# Reading the interface of a minibinder against a PadR regulator

The starting design is a helical minibinder of 65 residues, set against a PadR family transcriptional regulator from a Tissierellia bacterium.

Target sequence: MARDNLSSGALTETTLLVLLCLYNELHGYGIKLKIEEKTKGRVELGMGTLYGALANLEEKNWIKKASVDGRRVNYIITEEGKIQIDNEQVRLTNLLELVKEMKEVHNV

Starting binder: SLEEFDERALDLMLRNGLDPDEFFRKYVELRRARAGAELERYMRRFARRMDDGDADELFDLIDAQ

Computed backbone of the complex, before any changes:
Amino acid sequence: MARDNLSSGALTETTLLVLLCLYNELHGYGIKLKIEEKTKGRVELGMGTLYGALANLEEKNWIKKASVDGRRVNYIITEEGKIQIDNEQVRLTNLLELVKEMKEVHNV
Amino acid sequence: SLEEFDERALDLMLRNGLDPDEFFRKYVELRRARAGAELERYMRRFARRMDDGDADELFDLIDAQ
């Protein structure tokens, strides 16, 4: 008997977006701009909110500081962080399938 | 509001040719650590790199938090 347990808890949208930006190293202001670009302006993170999220993710060891590029501090996702993205992808896929099922049952 | 603070502080950094990452990374670190005295010293050193009027605005924004 082997059933994979899903990871605990959903990620916030902010957490998922920040992690997705960090498969390659990037500094905080760069993350802000990339999220704005990729979400076509829908998500505009303030710098304080962003650095709060980075601090939380670093505390969890889901990201780490990468090599300094001049005086700029870059961040990069860890293997633990990649696992969290993968778990969230599964959670979202299952949730989407449930939405489809429930809508079909109710003819909507 | 926190959104207004972030926008105004970012504008002050860019207007003075300062690195927003330098400011926000340390500001958030010190606020989370509840290191009030160290935050004040950091803010004063940072503010010396700004026009006096902009430095006053930065302190006003921080005091409103």

Nothing here is measured: the structures are computed, and each substitution's effect is inferred from the modelled interface.

The binder sits on the target through its first two helices. From helix 1, Asp6 hydrogen-bonds to the backbone of target Gly48 and Thr49, while Leu10 rests on target Tyr29 and Met47. Along helix 2, binder Asp21, Phe24, Arg25 and Val28 surround target Tyr51, and binder Arg32 reaches target Glu59.

Substitutions always refer to the binder. Each mutant is built on and compared with the baseline, the best design so far, which changes only when a mutant beats it.

## 1. D6E/D19A/F24Y

Q: I need predicted binding at least as good as the baseline's. Does D6E/D19A/F24Y clear that bar?

A: No, it falls far short, and the model cannot place it reliably. Binder Asp19 is a loop residue without steady target contact. Glu6 may overshoot the backbone that Asp6 bonds to, and Tyr24 adds a hydroxyl where Phe24 lies against target Met47, Gly48 and Tyr51. The effects cannot be separated.

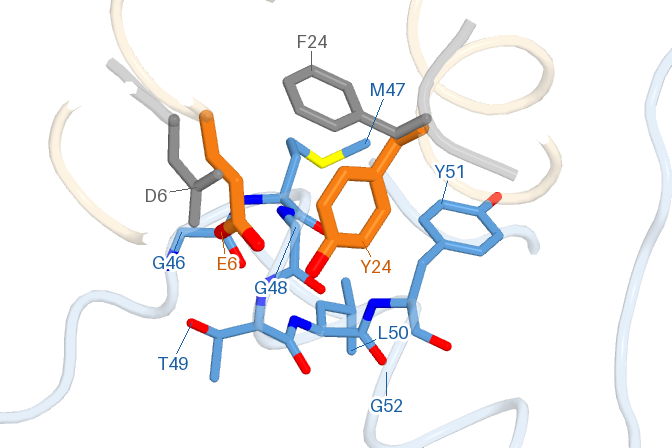
D6E and F24Y overlaid on the baseline pose near target Gly46 to Gly52, with old side chains gray, new ones orange and target residues blue. Only one of the repeated predictions is pictured each time, with dashes for its possible hydrogen bonds; the text goes by what most predictions agree on, which may be fewer bonds.

## 2. F24Y/R25K

Q: True or false: F24Y/R25K would boost predicted affinity.

A: False; it drops sharply, and the pose becomes uncertain. Tyr24 again brings a polar group to a nonpolar contact. Lys25 keeps the charge but lacks the flat guanidinium of arginine, which lies against target Tyr51 and Val73. Either could be responsible.

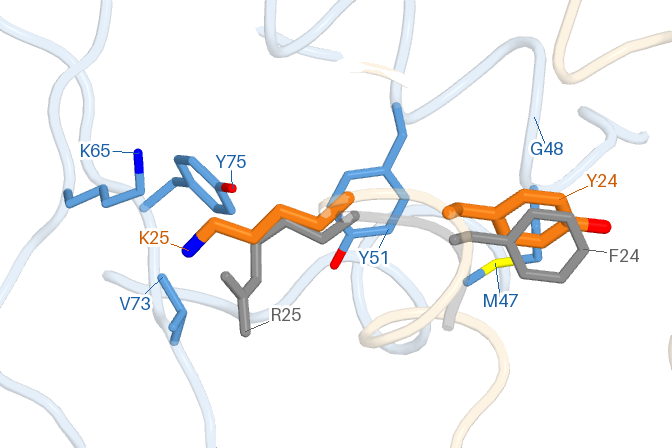
F24Y and R25K overlaid on the baseline pose near target Met47, Tyr51 and Val73.

## 3. E40S

Q: Would E40S strengthen the modelled grip on the target?

A: No, it stays roughly where it was. Neither glutamate nor serine at this helix 3 position makes steady target contact, and the baseline keeps Glu40.

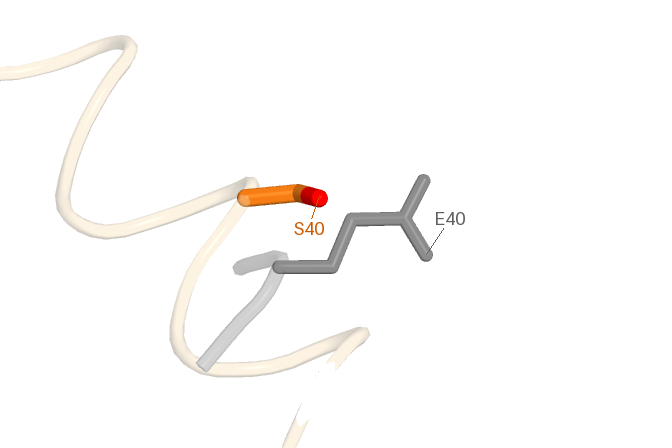
E40S, with no target residue close enough to draw.

## 4. D21Y/R32P

Q: Is D21Y/R32P expected to increase affinity?

A: No; a large decrease is expected, with no dependable pose. Binder Asp21 hydrogen-bonds to target Tyr51 and the backbone of Gly28 and Tyr29, an arrangement a bulky ring is unlikely to reproduce. Proline cannot replace the salt bridge from Arg32 to target Glu59, and may distort helix 2.

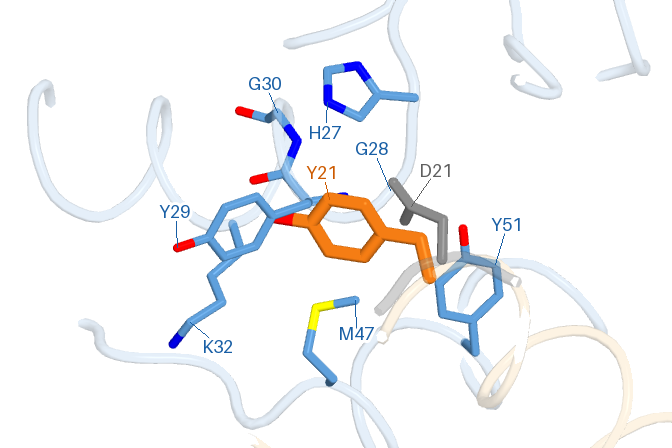
D21Y overlaid on the baseline pose near target Gly28, Tyr29 and Tyr51.

## 5. L10M/D21F/V28K

Q: Does L10M/D21F/V28K at least match the baseline's predicted binding?

A: No, it falls far below, without a trustworthy placement. Met10 stays hydrophobic, but the Phe21 side chain cannot hydrogen-bond like aspartate, and Lys28 puts a charge where valine touches target Gly48 and Tyr51. The latter two are plausible culprits.

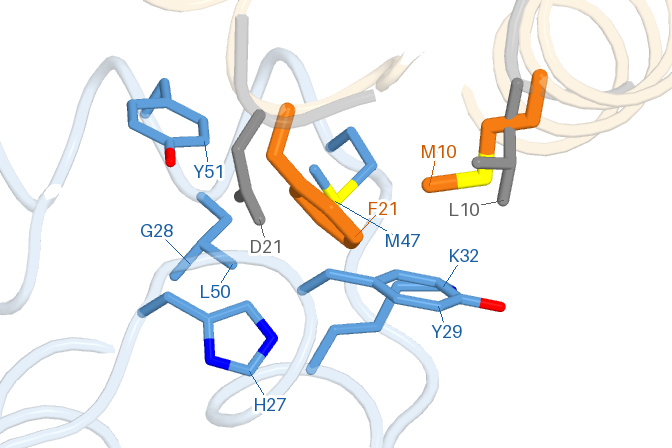
D21F and L10M overlaid on the baseline pose near target Gly28, Tyr29, Met47 and Tyr51.

## 6. D6T/P20Y/R32T

Q: True or false: D6T/P20Y/R32T would raise computed affinity.

A: False; it falls steeply, and no clear binding mode emerges. Threonine lacks both the carboxylate of Asp6 and the reach and charge of Arg32, so polar contacts in both helices probably suffer. Tyr20 adds bulk where proline only grazes target Met47.

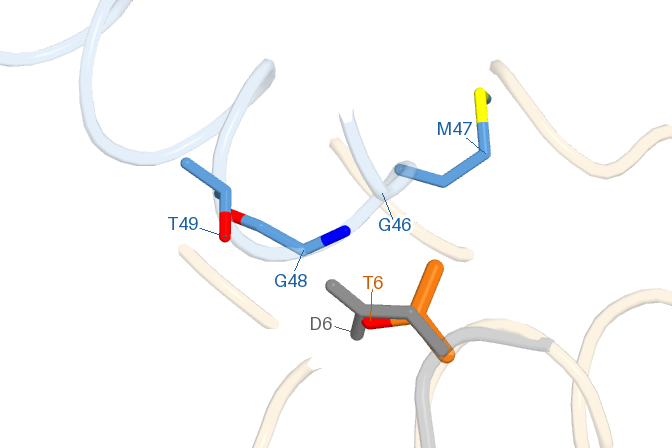
D6T overlaid on the baseline pose beside target Gly46 to Thr49.

## 7. L10F/V28I/R32K

Q: Would L10F/V28I/R32K tighten the predicted hold?

A: No, it loosens it, although the binder stays docked. Phe10 keeps leucine's partners and adds target Lys32, while Ile28 keeps valine's. Binder Lys32 still bonds to target Asn56 and Glu59 but loses Ala55, and binder Arg25 gains a hydrogen bond to the backbone of target Arg71. These contacts do not clearly explain the decline.

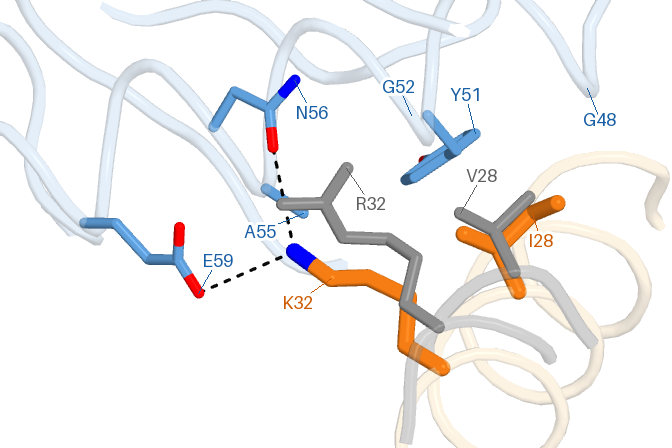
R32K and V28I beside target Gly48, Tyr51, Ala55, Asn56 and Glu59.

## 8. F24W/R32A

Q: Is higher affinity expected from F24W/R32A?

A: No; a large decrease is expected. Trp24 keeps phenylalanine's partners, but Ala32 loses target Ala55, Asn56 and Glu59. Binder Leu14 and Pro20 gain contact with target Tyr29, while binder Val28 leaves target Gly48. The lost polar bonds are a likely cost, though the larger ring may contribute.

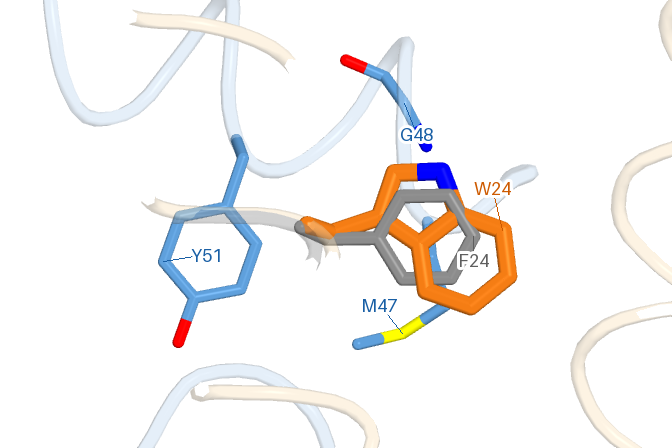
F24W beside target Met47, Gly48 and Tyr51.

## 9. A33E/E40R

Q: I need to equal the baseline's predicted binding. Does A33E/E40R manage it?

A: No, it falls short. These positions, in helices 2 and 3, have no steady target contact before or after, so direct interactions offer no explanation.

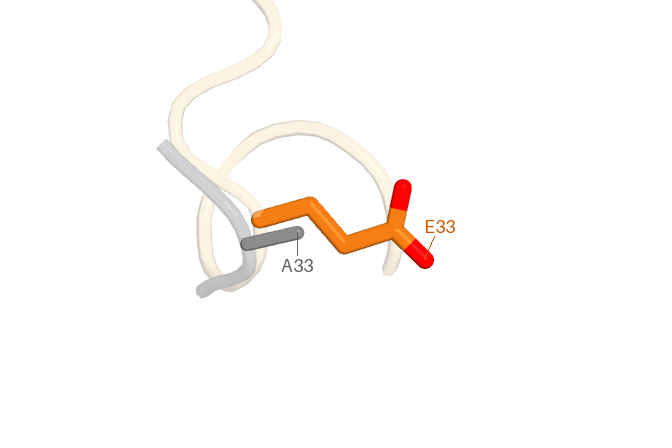
A33E, with no target residue near enough to show.

## 10. G36P/D56A/L58M

Q: True or false: G36P/D56A/L58M would boost predicted affinity.

A: True, it goes up, and this mutant becomes the baseline. None of these residues in helices 3 and 4 steadily touches the target, yet the interface shifts. Binder Glu7 gains a salt bridge to target Lys32, and binder Leu14 and Pro20 settle on target Tyr29, while binder Asp6 loses its bond to target Thr49. The effect is presumably indirect.

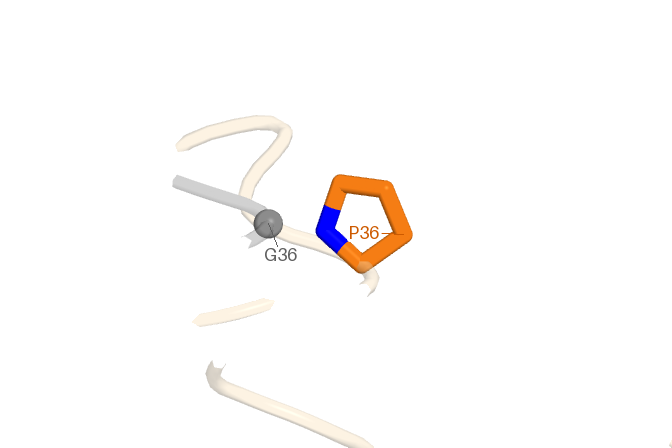
G36P, with no target residue within drawing range.

## 11. E7L/L14P

Q: Would E7L/L14P strengthen the modelled grip?

A: No, it weakens it greatly and leaves the pose unresolved. Leu7 cannot form glutamate's salt bridge to target Lys32. Pro14 replaces a leucine resting on target Tyr29 and removes a backbone hydrogen-bond donor, which may disrupt helix 1.

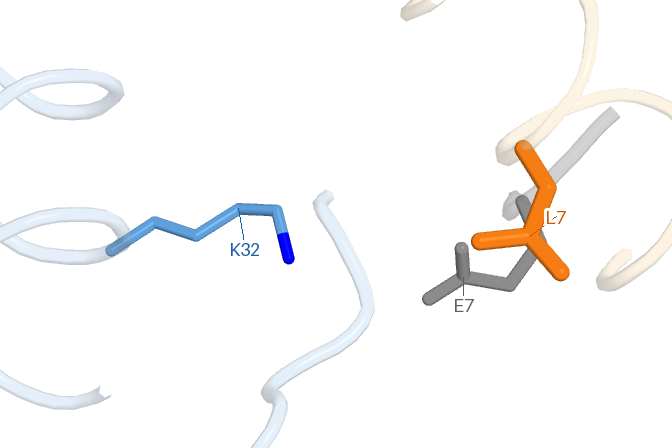
E7L near target Lys32.

## 12. V28Q

Q: Is V28Q expected to increase affinity?

A: No; a large decrease is expected, with no reliable docking. Binder Val28 nestles against target Gly48, Tyr51 and Gly52. Glycines let a partner approach closely, so this surface probably suits a compact nonpolar group better than a longer, polar amide.

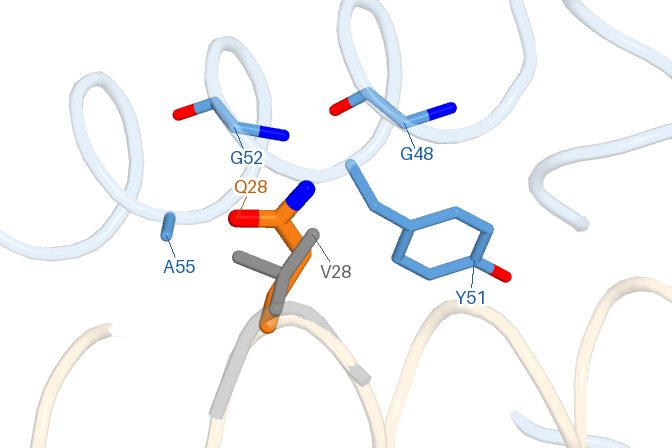
V28Q overlaid on the baseline pose near target Gly48, Tyr51, Gly52 and Ala55.

## 13. E7R/A55R

Q: Does E7R/A55R reach the bar set by the baseline's predicted binding?

A: Yes, and surpasses it, becoming the new baseline. Neither arginine makes steady target contact. Replacing binder Glu7 gives up the salt bridge to target Lys32 but also removes a negative charge near target Glu44. That relief may help, though Arg55 in helix 4 could matter too. The dispensable bridge points toward Pro14 as the problem in mutant 11.

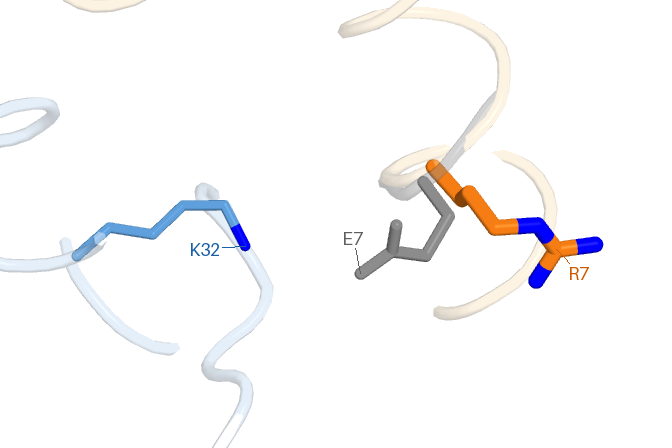
E7R near target Lys32.

## 14. D21I

Q: True or false: D21I would improve computed affinity.

A: False; it drops sharply, and the placement is uncertain. Binder Asp21 tucks against target His27, Gly28, Tyr29 and Tyr51. Isoleucine offers packing but no side-chain hydrogen bonds, probably leaving the target's polar groups unsatisfied.

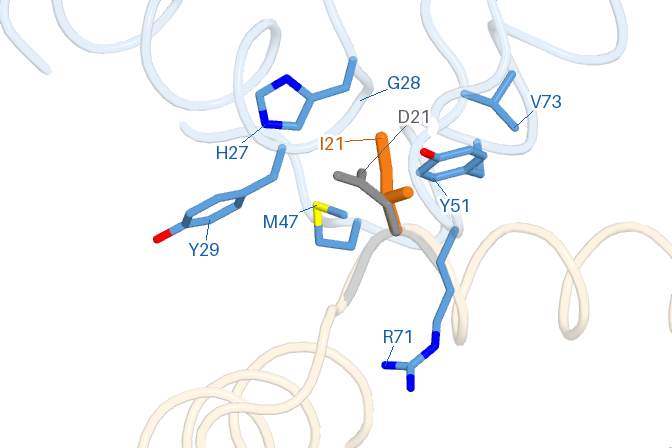
D21I overlaid on the baseline pose near target His27, Gly28, Tyr29 and Tyr51.

## 15. D21Q

Q: Would D21Q give a firmer predicted grip?

A: No, a far weaker one, again without a settled pose. Glutamine can hydrogen-bond, but it is longer and neutral. Together with the isoleucine result, this suggests that the site by target Gly28 and Tyr29 needs aspartate's short reach, its charge, or both.

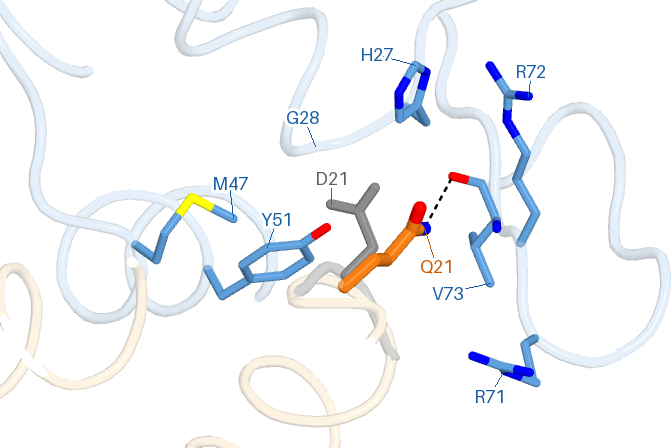
D21Q near target His27, Gly28 and Tyr51.

## 16. D6M/V28Q/E29D

Q: Is D6M/V28Q/E29D expected to raise affinity?

A: No; a large decrease is expected, with no convincing pose. Met6 cannot copy aspartate's bond to the backbone of target Gly48, and binder Glu29 has no steady contact to lose. Since V28Q alone does similar damage in mutant 12, little can be concluded about its companions.

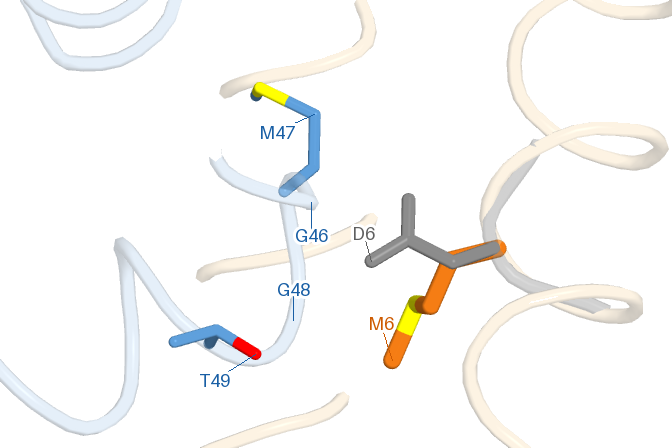
D6M overlaid on the baseline pose beside target Gly46 to Thr49.

## 17. A33E/P36G/A56D

Q: I need no loss of predicted binding. Does A33E/P36G/A56D clear that bar?

A: Yes, it roughly matches the baseline, which stays in place. None of these positions steadily contacts the target. Two substitutions from mutant 10 are reversed here, suggesting that binder Pro36 and Ala56 are not essential in this setting.

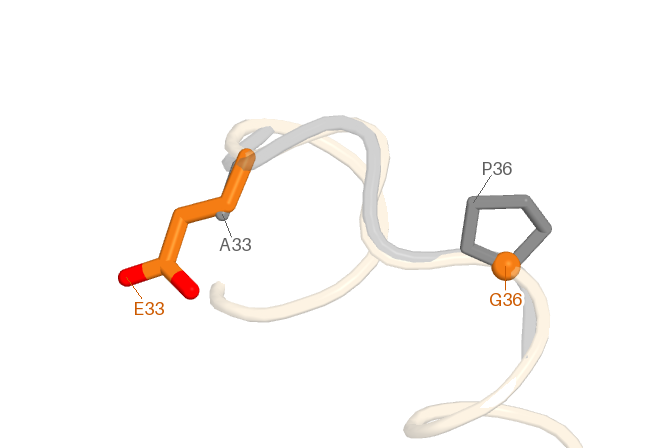
A33E and P36G, with no target residue close enough to draw.

## 18. L2Q

Q: True or false: L2Q would boost predicted affinity.

A: True, it goes up, and L2Q is kept. Binder Leu2 has no steady target contact, whereas Gln2 brushes target Gly48, and binder Asp6 regains its hydrogen bond to the backbone of target Thr49. Glutamine may help the start of helix 1 settle against this backbone.

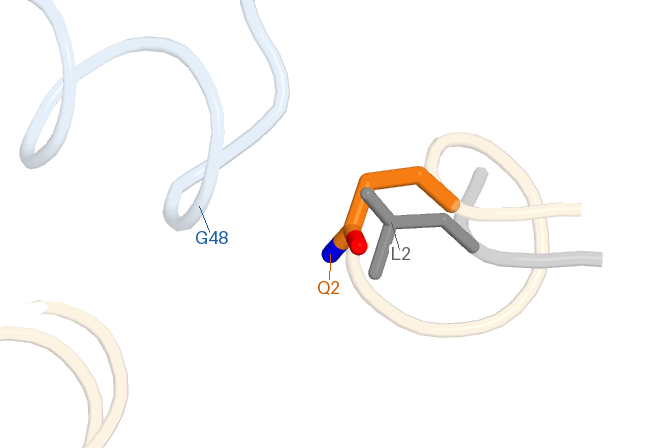
L2Q beside target Gly48.

## What this target wants

The best design is mutant 18, which carries L2Q/E7R/G36P/A55R/D56A/L58M. It is predicted to bind far better than the start, with a confidently modelled interface.

Final binder: SQEEFDRRALDLMLRNGLDPDEFFRKYVELRRARAPAELERYMRRFARRMDDGDRAEMFDLIDAQ

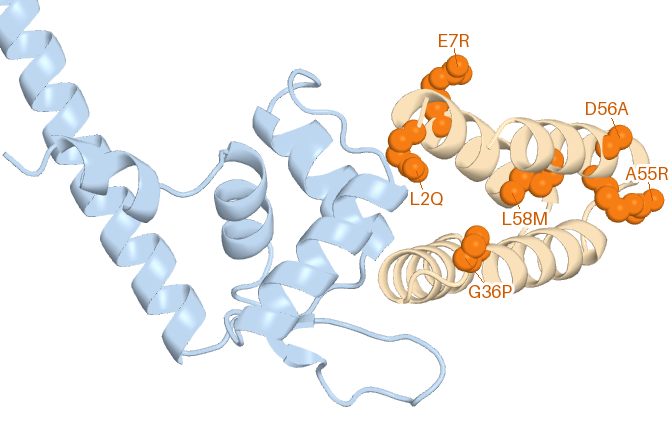
The final complex, with the target pale blue, the binder pale orange and side chains that differ from the start as orange spheres.

The predictions favor keeping the original contact residues and adjusting their surroundings. The clearest preferences are binder Asp21, bonding to target Tyr51 and the backbone of Gly28 and Tyr29, and a compact nonpolar residue at binder position 28, against target Gly48 and Tyr51.

Other preferences rest on combined substitutions and are less certain. They favor binder Asp6 against the backbone of target Gly48 and Thr49, with Leu10, Leu14, Pro20 and Phe24 covering the patch formed by target Tyr29, Met47 and Tyr51. Binder Arg25 lies on target Tyr51 and Val73, and Arg32 supplies a long, positive side chain for target Asn56 and Glu59.

The predictions argue against replacing Asp21, putting long polar groups at position 28, enlarging Phe24, shortening Arg32, or inserting proline into the contact helices. Gains come at the rim, as with Gln2, or from sets of substitutions that make no steady target contact themselves.